Designing a minibinder for a Gp138 N-terminal domain-containing phage protein

The target is a Gp138 N-terminal domain-containing phage protein from Commensalibacter, possibly a single domain of it.

Target sequence: MGVIDNALSQISTAMPVTVLQVYENHTVDVMPMVDMLDNAGNAVEHAPITAIPYARLQGGDYGLIIEPKAGDKGLVVFASRDISDVVQSKGKAKPASLRKHSMSDGMYIASLLYDEPTTYIKITGDTVEVKAKEIKLTGNVTISSDATIGGISFLKHTHKYDKGTILPPK

Starting binder: GLSEEEREYQEKWEGMQELLDIALPFFEKMIRIARKRGDEAAVAEILRQFEENMRRKARAQKAPPEIYDAHFRAGLAKLLAV

Backbone model:
């Protein structure tokens, strides 16, 4: 009984975290949001976990890129074995150590406990909404139906004609 | 002001120092608790986590080895003294 309870208490599986810093190599520093307890039951904060990889929605060379930011809250899962060499090489590797279920082998996989976004892509039923201060489209764009730009229908707009000059669309 | 190279070096030094300043009190407390209960294996694991955190930070910042070495040695000395 005591041996099994001690072993289970040493297994890290998943943890809600706050993001402390984001790096260009696509890793994050995180702070666990759930405290440890000392023998008297007092809260003891865990140290930060540094430079763990974060997930993206990507397939091959296609992606939806949403970068984490400092202050975000999210979910870390902890690998069964040491992933340090896999993360560093981005390839298959044997584990660098015999550690198992260690908090050092975290992977930040999802945003959690978030406030509502102000910049987003949202699919609701038959509608796709894209909201941002600026939207940039690079490449050929085909619009199979009408577009309304600044309140003016592309397919139905008109121009007034004044003394040989075509005036702006209405 | 500082040159571009001097500014980059200073930022990497400060980044390592910031990690050390933030994290060290947590590691000290974790070690103190583990030693109070006589758990030598936990102390060793905590020290390993500290070293790995420092090494990962240095790699993520592309910090020169001497910046890593300076901060790691300073932190380790404090943790061994707990």
């Amino acid at each position: 009984m005591g041996v099994i309870d001690n072993a289970l208490s040493q297994i890290s599986t998943a943890m809600p975290v706050t993001v402390l810093q984001v790096y260009e190599n696509h890793t994050v520093d995180v702070m666990p949001m759930v405290d440890m307890l000392d023998n008297a039951g007092n809260a003891v904060e865990h140290a930060p976990i540094t430079a763990i990889p974060y997930a993206r929605l990507q397939g091959g060379d296609y992606g939806l890129i949403i970068e984490p930011k400092a202050g975000d809250k999210g979910l870390v899962v902890f690998a069964s074995r040491d992933i340090s060499d896999v993360v560093q090489s981005k390839g298959k590797a044997k584990p660098a150590s015999l550690r198992k279920h260690s908090m050092s082998d975290g992977m930040y996989i999802a945003s959690l406990l978030y406030d509502e976004p102000t910049t987003y892509i949202k699919i609701t039923g038959d509608t796709v909404e894209v909201k941002a201060k600026e939207i940039k489209l690079t490449g050929n764009v085909t619009i199979s139906s009408d577009a309304t730009i600044g309140g003016i229908s592309f397919l139905k707009h008109t121009h007034k004609y004044d003394k040989g000059t075509i005036l702006p669309p209405k | 002001g500082l040159s571009e190279e001097e500014r980059e070096y200073q930022e990497k030094w400060e980044g390592m120092q910031e990690l050390l300043d933030i994290a060290l009190p947590f590691f000290e407390k974790m070690i103190r608790i583990a030693r109070k209960r006589g758990d030598e294996a936990a102390v060793a694991e905590i020290l390993r986590q500290f070293e790995e955190n420092m090494r990962r930070k240095a790699r993520a910042q592309k910090a020169p080895p001497e910046i890593y070495d300076a901060h790691f040695r300073a932190g380790l000395a404090k943790l061994l003294a707990v």

All structures and outcomes here are computed, and none has been measured.

On the binder's second helix, R56 rests against the target's T50 and A51 and hydrogen-bonds to its S104 backbone, close to the like-charged R99. What does R56→K do?

Prediction: The mutant ranks worse than the starting design, which remains the current lead. Lysine keeps the packing and the backbone bond, so the contacts leave the drop unexplained. Arginine's broader, flatter tip may fit better.

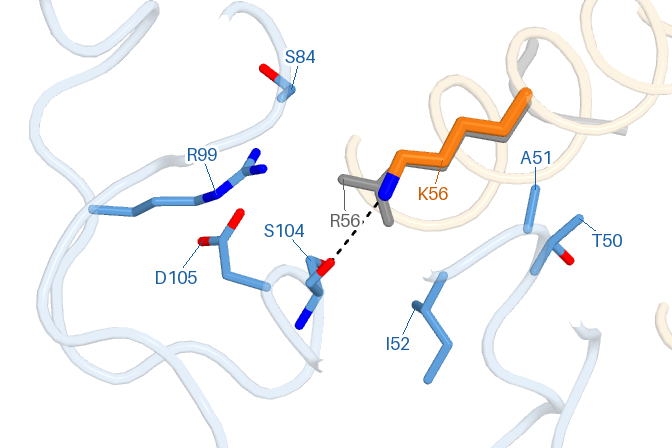
R56→K near the target's T50, A51, R99 and S104, with the old side chain gray, the new one orange and target residues blue. Dashes in these pictures mark polar contacts in a single prediction; only those that persist from model to model count as bonds in the text.

K57, on the same helix, hydrogen-bonds to the target's Q21 and Y23, forms a salt bridge with its D29, and lies against Y23 and T50. How does K57→M fare?

Prediction: It ranks lower. Methionine retains only the T50 packing, although the binder's N53 gains hydrogen bonds to that threonine. This polar patch probably needs lysine's charged tip as well as its length.

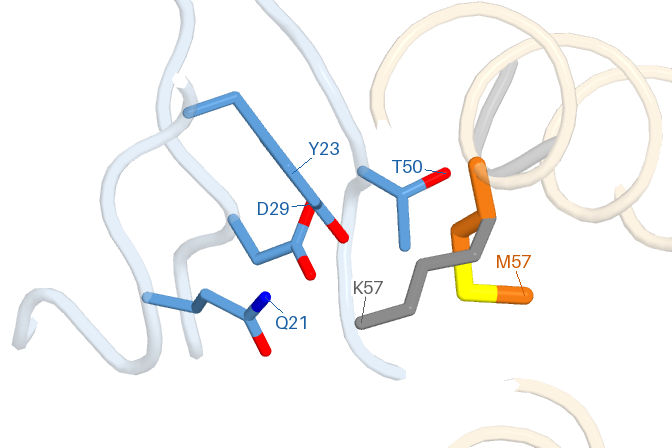
K57→M with the target's Q21, Y23, D29 and T50.

The binder's N53 sits against the target's T50 and hydrogen-bonds to the backbone of P48 and T50. What follows from N53→R?

Prediction: The substitution is expected to reduce affinity. Arginine bonds to the target's backbone at A47 and P48 but no longer packs on T50, and contacts along the binder's first helix shift. Compact asparagine seems better sized for the site.

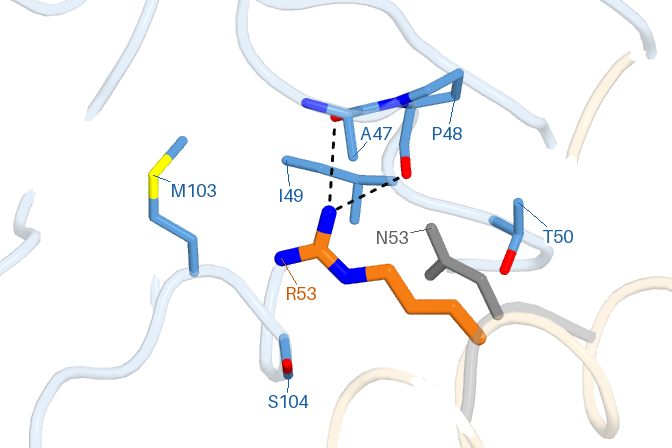
N53→R beside the target's A47, P48 and T50.

K29, on the binder's first helix, has no lasting contact with the target. Does K29→V make a difference?

Prediction: The mutant ranks far worse. Valine only grazes the target's V44, which does not account for so large a fall. One possibility is that its branching near the backbone suits a helix poorly.

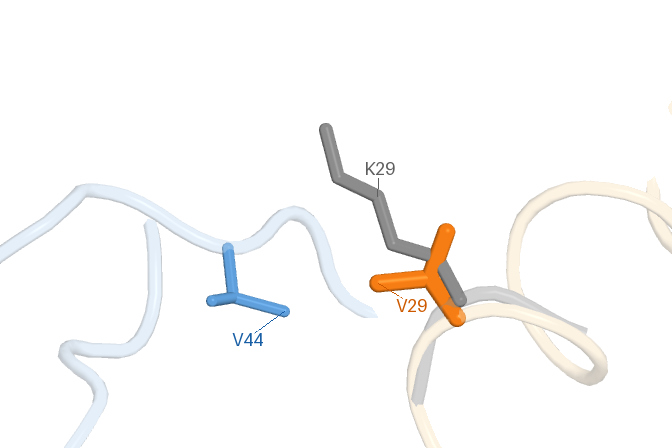
K29→V and the target's V44.

Nearby, the binder's F27 leans on the target's A47. What happens when F27→Y adds a hydroxyl?

Prediction: This mutant ranks better and becomes the current lead. The ring stays on A47, with no hydrogen bond to the target. The binder's L19 now meets the target's P48 and T50, and I22 meets P48, while A23 eases off P48 and F26 leaves the target's M31 and E45. The same shift accompanied N53→R, however, so it cannot by itself explain the gain.

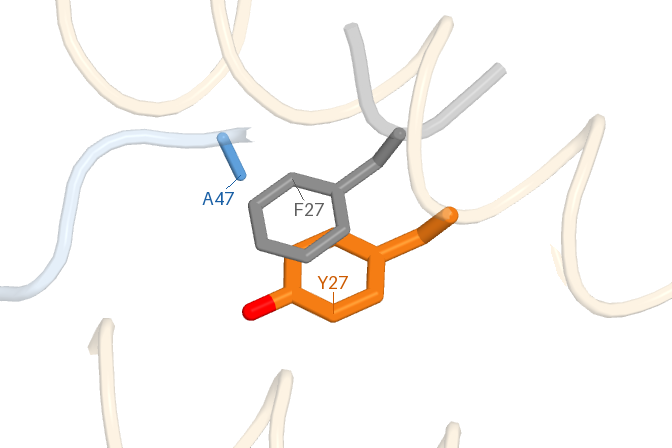
F27→Y next to the target's A47.

With Y27 in place, the binder's A23 just brushes the target's A47 and P48, while K29 now forms a salt bridge with the target's D38 and lies on V44. How do A23→G and K29→Y do together?

Prediction: The pair ranks higher, and both substitutions join Y27 in the current lead. Glycine remains at the fringe, while tyrosine spreads over the target's M36, D38 and V44. The binder's N53 also packs on T50, and its R48 loses a salt bridge to the target's D82. The ring's wider coverage is a plausible benefit, but neither substitution is tested alone.

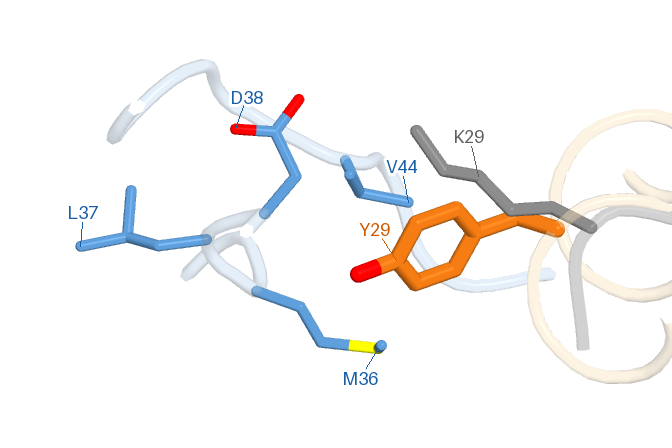
K29→Y among the target's M36, L37, D38 and V44.

In this lead, the binder's F26 nestles against the target's M36, H46 and A47, and M30 makes only glancing contact with M36. What comes of combining F26→L and M30→F?

Prediction: The mutant ranks far lower. Leucine touches the target's E45 and A47 but gives up M36 and H46, while F30 settles on M36 and V44. Losing the ring at 26 may be costly, or a ring at 30 may fit badly.

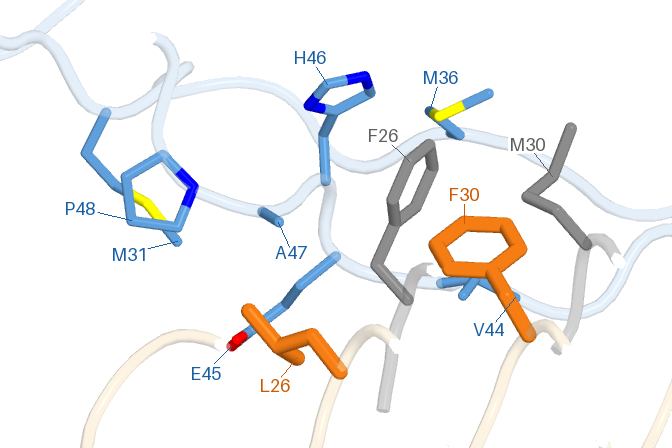
F26→L and M30→F near the target's M36, V44, E45, H46 and A47.

The binder's K57 still engages the target's Q21, Y23, D29 and T50, and A60 rests on Y23. What is the effect of K57→R with A60→G?

Prediction: It ranks far worse, and the binder cannot be placed reliably on the target. Arginine might not fit lysine's network despite its matching charge, and glycine both removes a packing methyl and tends to loosen helices. Either could be responsible.

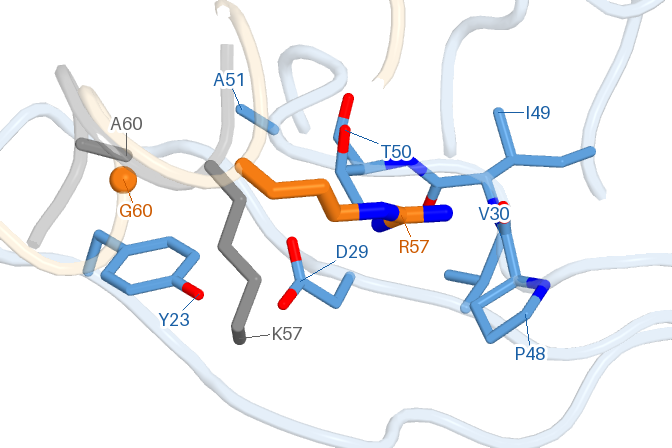
K57→R and A60→G overlaid on the current lead's pose, near the target's Y23, D29 and T50.

The binder's I22 lies against the target's P48. How does the smaller side chain of I22→V compare?

Prediction: The ranking is about unchanged, and the lead keeps I22. Valine still reaches P48, which suggests that isoleucine's extra carbon adds little.

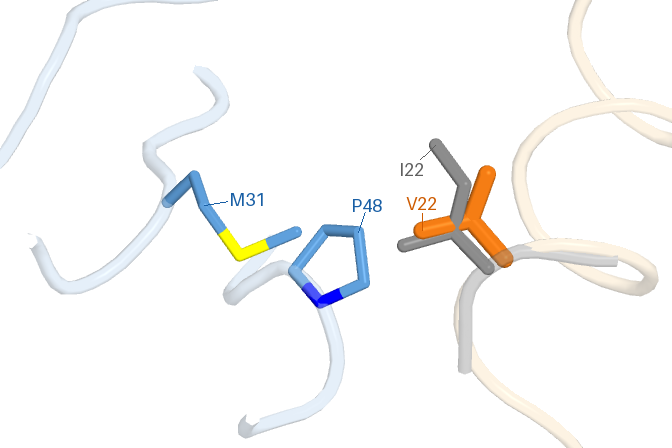
I22→V with the target's M31 and P48.

The binder's R48 hydrogen-bonds to the target's S97, and R56 to the backbone of its T50 and S104. Both lie near the target's positive R99. Where do R48→K and R56→H leave the design?

Prediction: Far below the current lead, with no dependable binding pose. Histidine is shorter and mostly neutral, so it may fail to bridge the two stretches of backbone, though the change at 48 could also contribute.

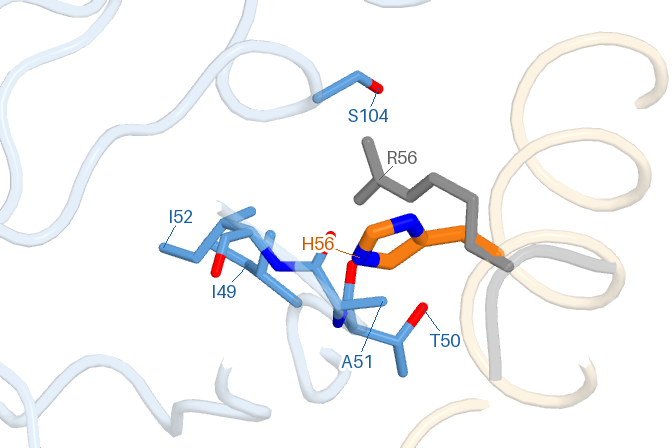
R56→H superimposed on the current lead's pose, by the target's T50, A51 and S104.

E52 on the binder forms a salt bridge with the target's R99 while lying near the like-charged D82, and the binder's M30 skims the target's M36. How does M30→F fare alongside E52→S?

Prediction: The combination is expected to reduce affinity. F30 packs on M36, but serine holds no stable contact, and the binder's R56 loses its bond to S104. The missing salt bridge is a likely cost, although F30 has now appeared in two lower-ranked mutants and may share the blame.

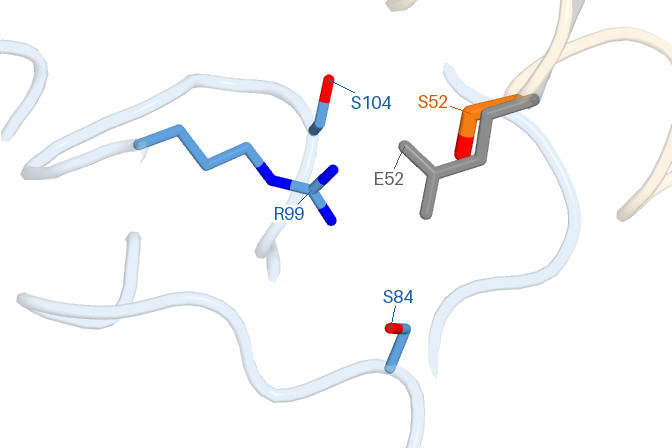
E52→S near the target's S84, R99 and S104.

Besides R56, with its bonds to the target's T50 and S104 backbone, the binder has K62 in a loop, paired with the target's E24. What do R56→Q and K62→E bring?

Prediction: The mutant ranks much worse, and its position on the target is uncertain. Glutamine lacks arginine's reach and charge, while glutamate could repel E24. The two effects cannot be separated.

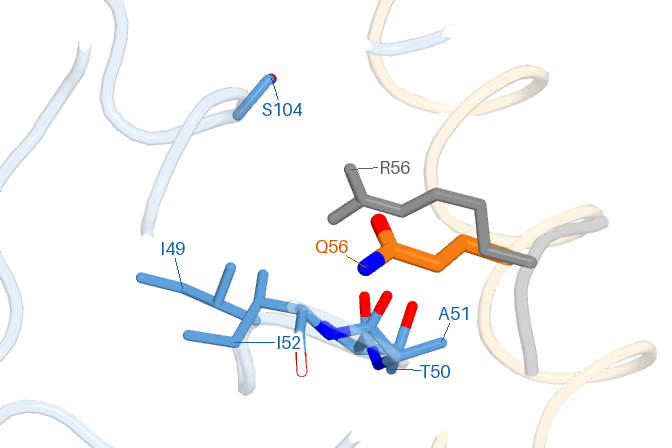
R56→Q laid over the current lead's pose, with the target's T50, A51 and S104.

On the binder's first helix, F26 covers the target's M36, H46 and A47, and Y29 covers M36, D38 and V44. What about F26→N with Y29→F?

Prediction: This pair ranks lower. F29 keeps the same neighbors as tyrosine. N26 lies along the target's E45, H46 and A47 and bonds to the E45 backbone, but loses M36. That points tentatively to the missing ring at 26, though tyrosine's hydroxyl may matter too.

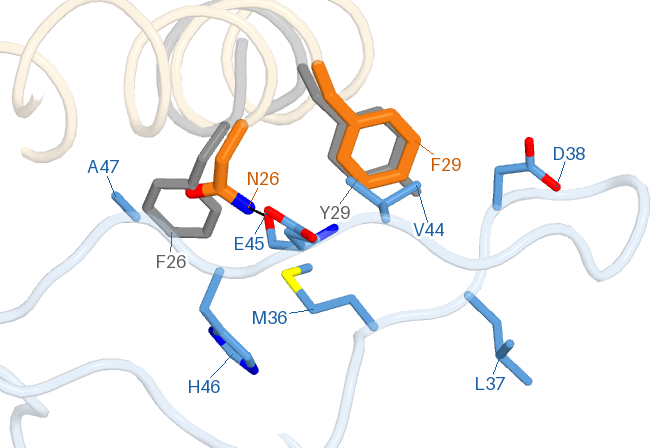
F26→N and Y29→F beside the target's M36, D38, V44, E45, H46 and A47.

Consider again the binder's R56, bonded to the target's backbone, and K62, paired with the target's E24. How does R56→F perform with K62→R?

Prediction: It ranks far worse and yields no trustworthy pose. Arginine preserves the charge at 62, whereas phenylalanine's side chain cannot donate hydrogen bonds. Position 56 is the likelier cause, since every mutant that replaces its arginine ranks lower.

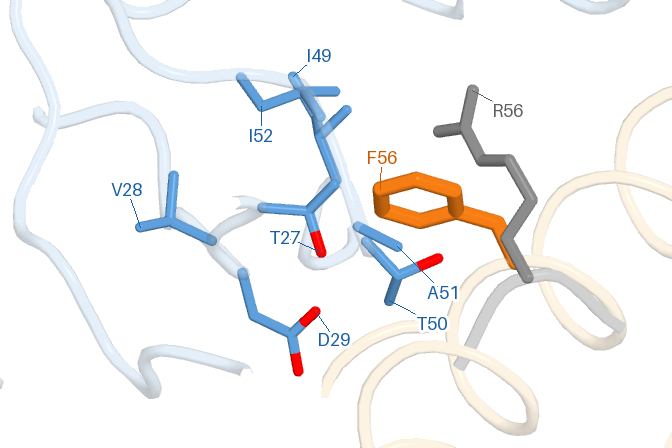
R56→F placed on the current lead's pose, near the target's T27, D29, T50 and A51.

The binder's small A60 sits against the target's Y23. What does the longer side chain of A60→M do?

Prediction: The mutant ranks worse. Methionine reaches both Y23 and A51 of the target, and the binder's F26 and R56 gain packing. However, the binder's Q61 comes off Y23 and K62 loses its salt bridge to E24. The added bulk may nudge the end of the helix away.

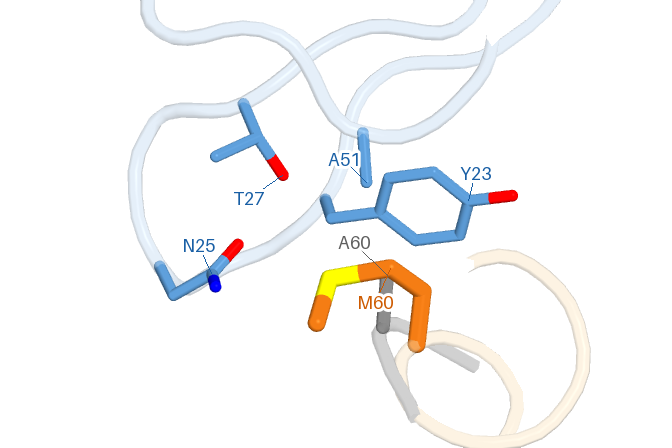
A60→M with the target's Y23, N25, T27 and A51.

The best design overall carries A23→G, F27→Y and K29→Y. It ranks far better than the starting binder, and its interface is predicted with confidence.

Final binder: GLSEEEREYQEKWEGMQELLDIGLPFYEYMIRIARKRGDEAAVAEILRQFEENMRRKARAQKAPPEIYDAHFRAGLAKLLAV

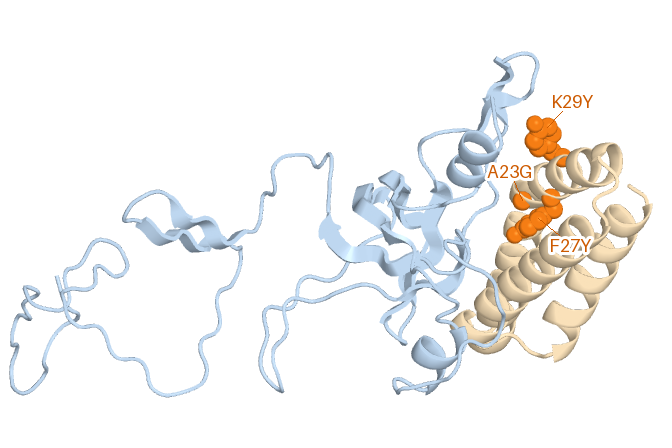
The final complex, with the target pale blue, the binder pale orange and side chains that differ from the start as orange spheres.

For this target, the predictions favor a first helix that lays aromatic rings over the surface around the target's M36, V44, H46 and A47. That means phenylalanine at binder position 26 and tyrosines at 27 and 29, with Y29 gaining only in company with G23. The binder's L19 and I22 cover the target's P48, and valine serves about equally at 22.

On the second helix, they favor specific polar side chains: N53 against the target's T50, R56 for the T50 and S104 backbone, and K57 for Q21, Y23 and D29. Alanine at 60 appears well sized for the target's Y23. Salt bridges from the binder's E52 to the target's R99 and from K62 to E24 look worth keeping, though neither residue is changed alone.

The predictions argue against replacing the binder's R56, even with lysine, and against valine at 29, arginine at 53, or methionine at 57 or 60. Smaller residues at 26 and phenylalanine at 30 also look unfavorable, on the weaker evidence of paired substitutions.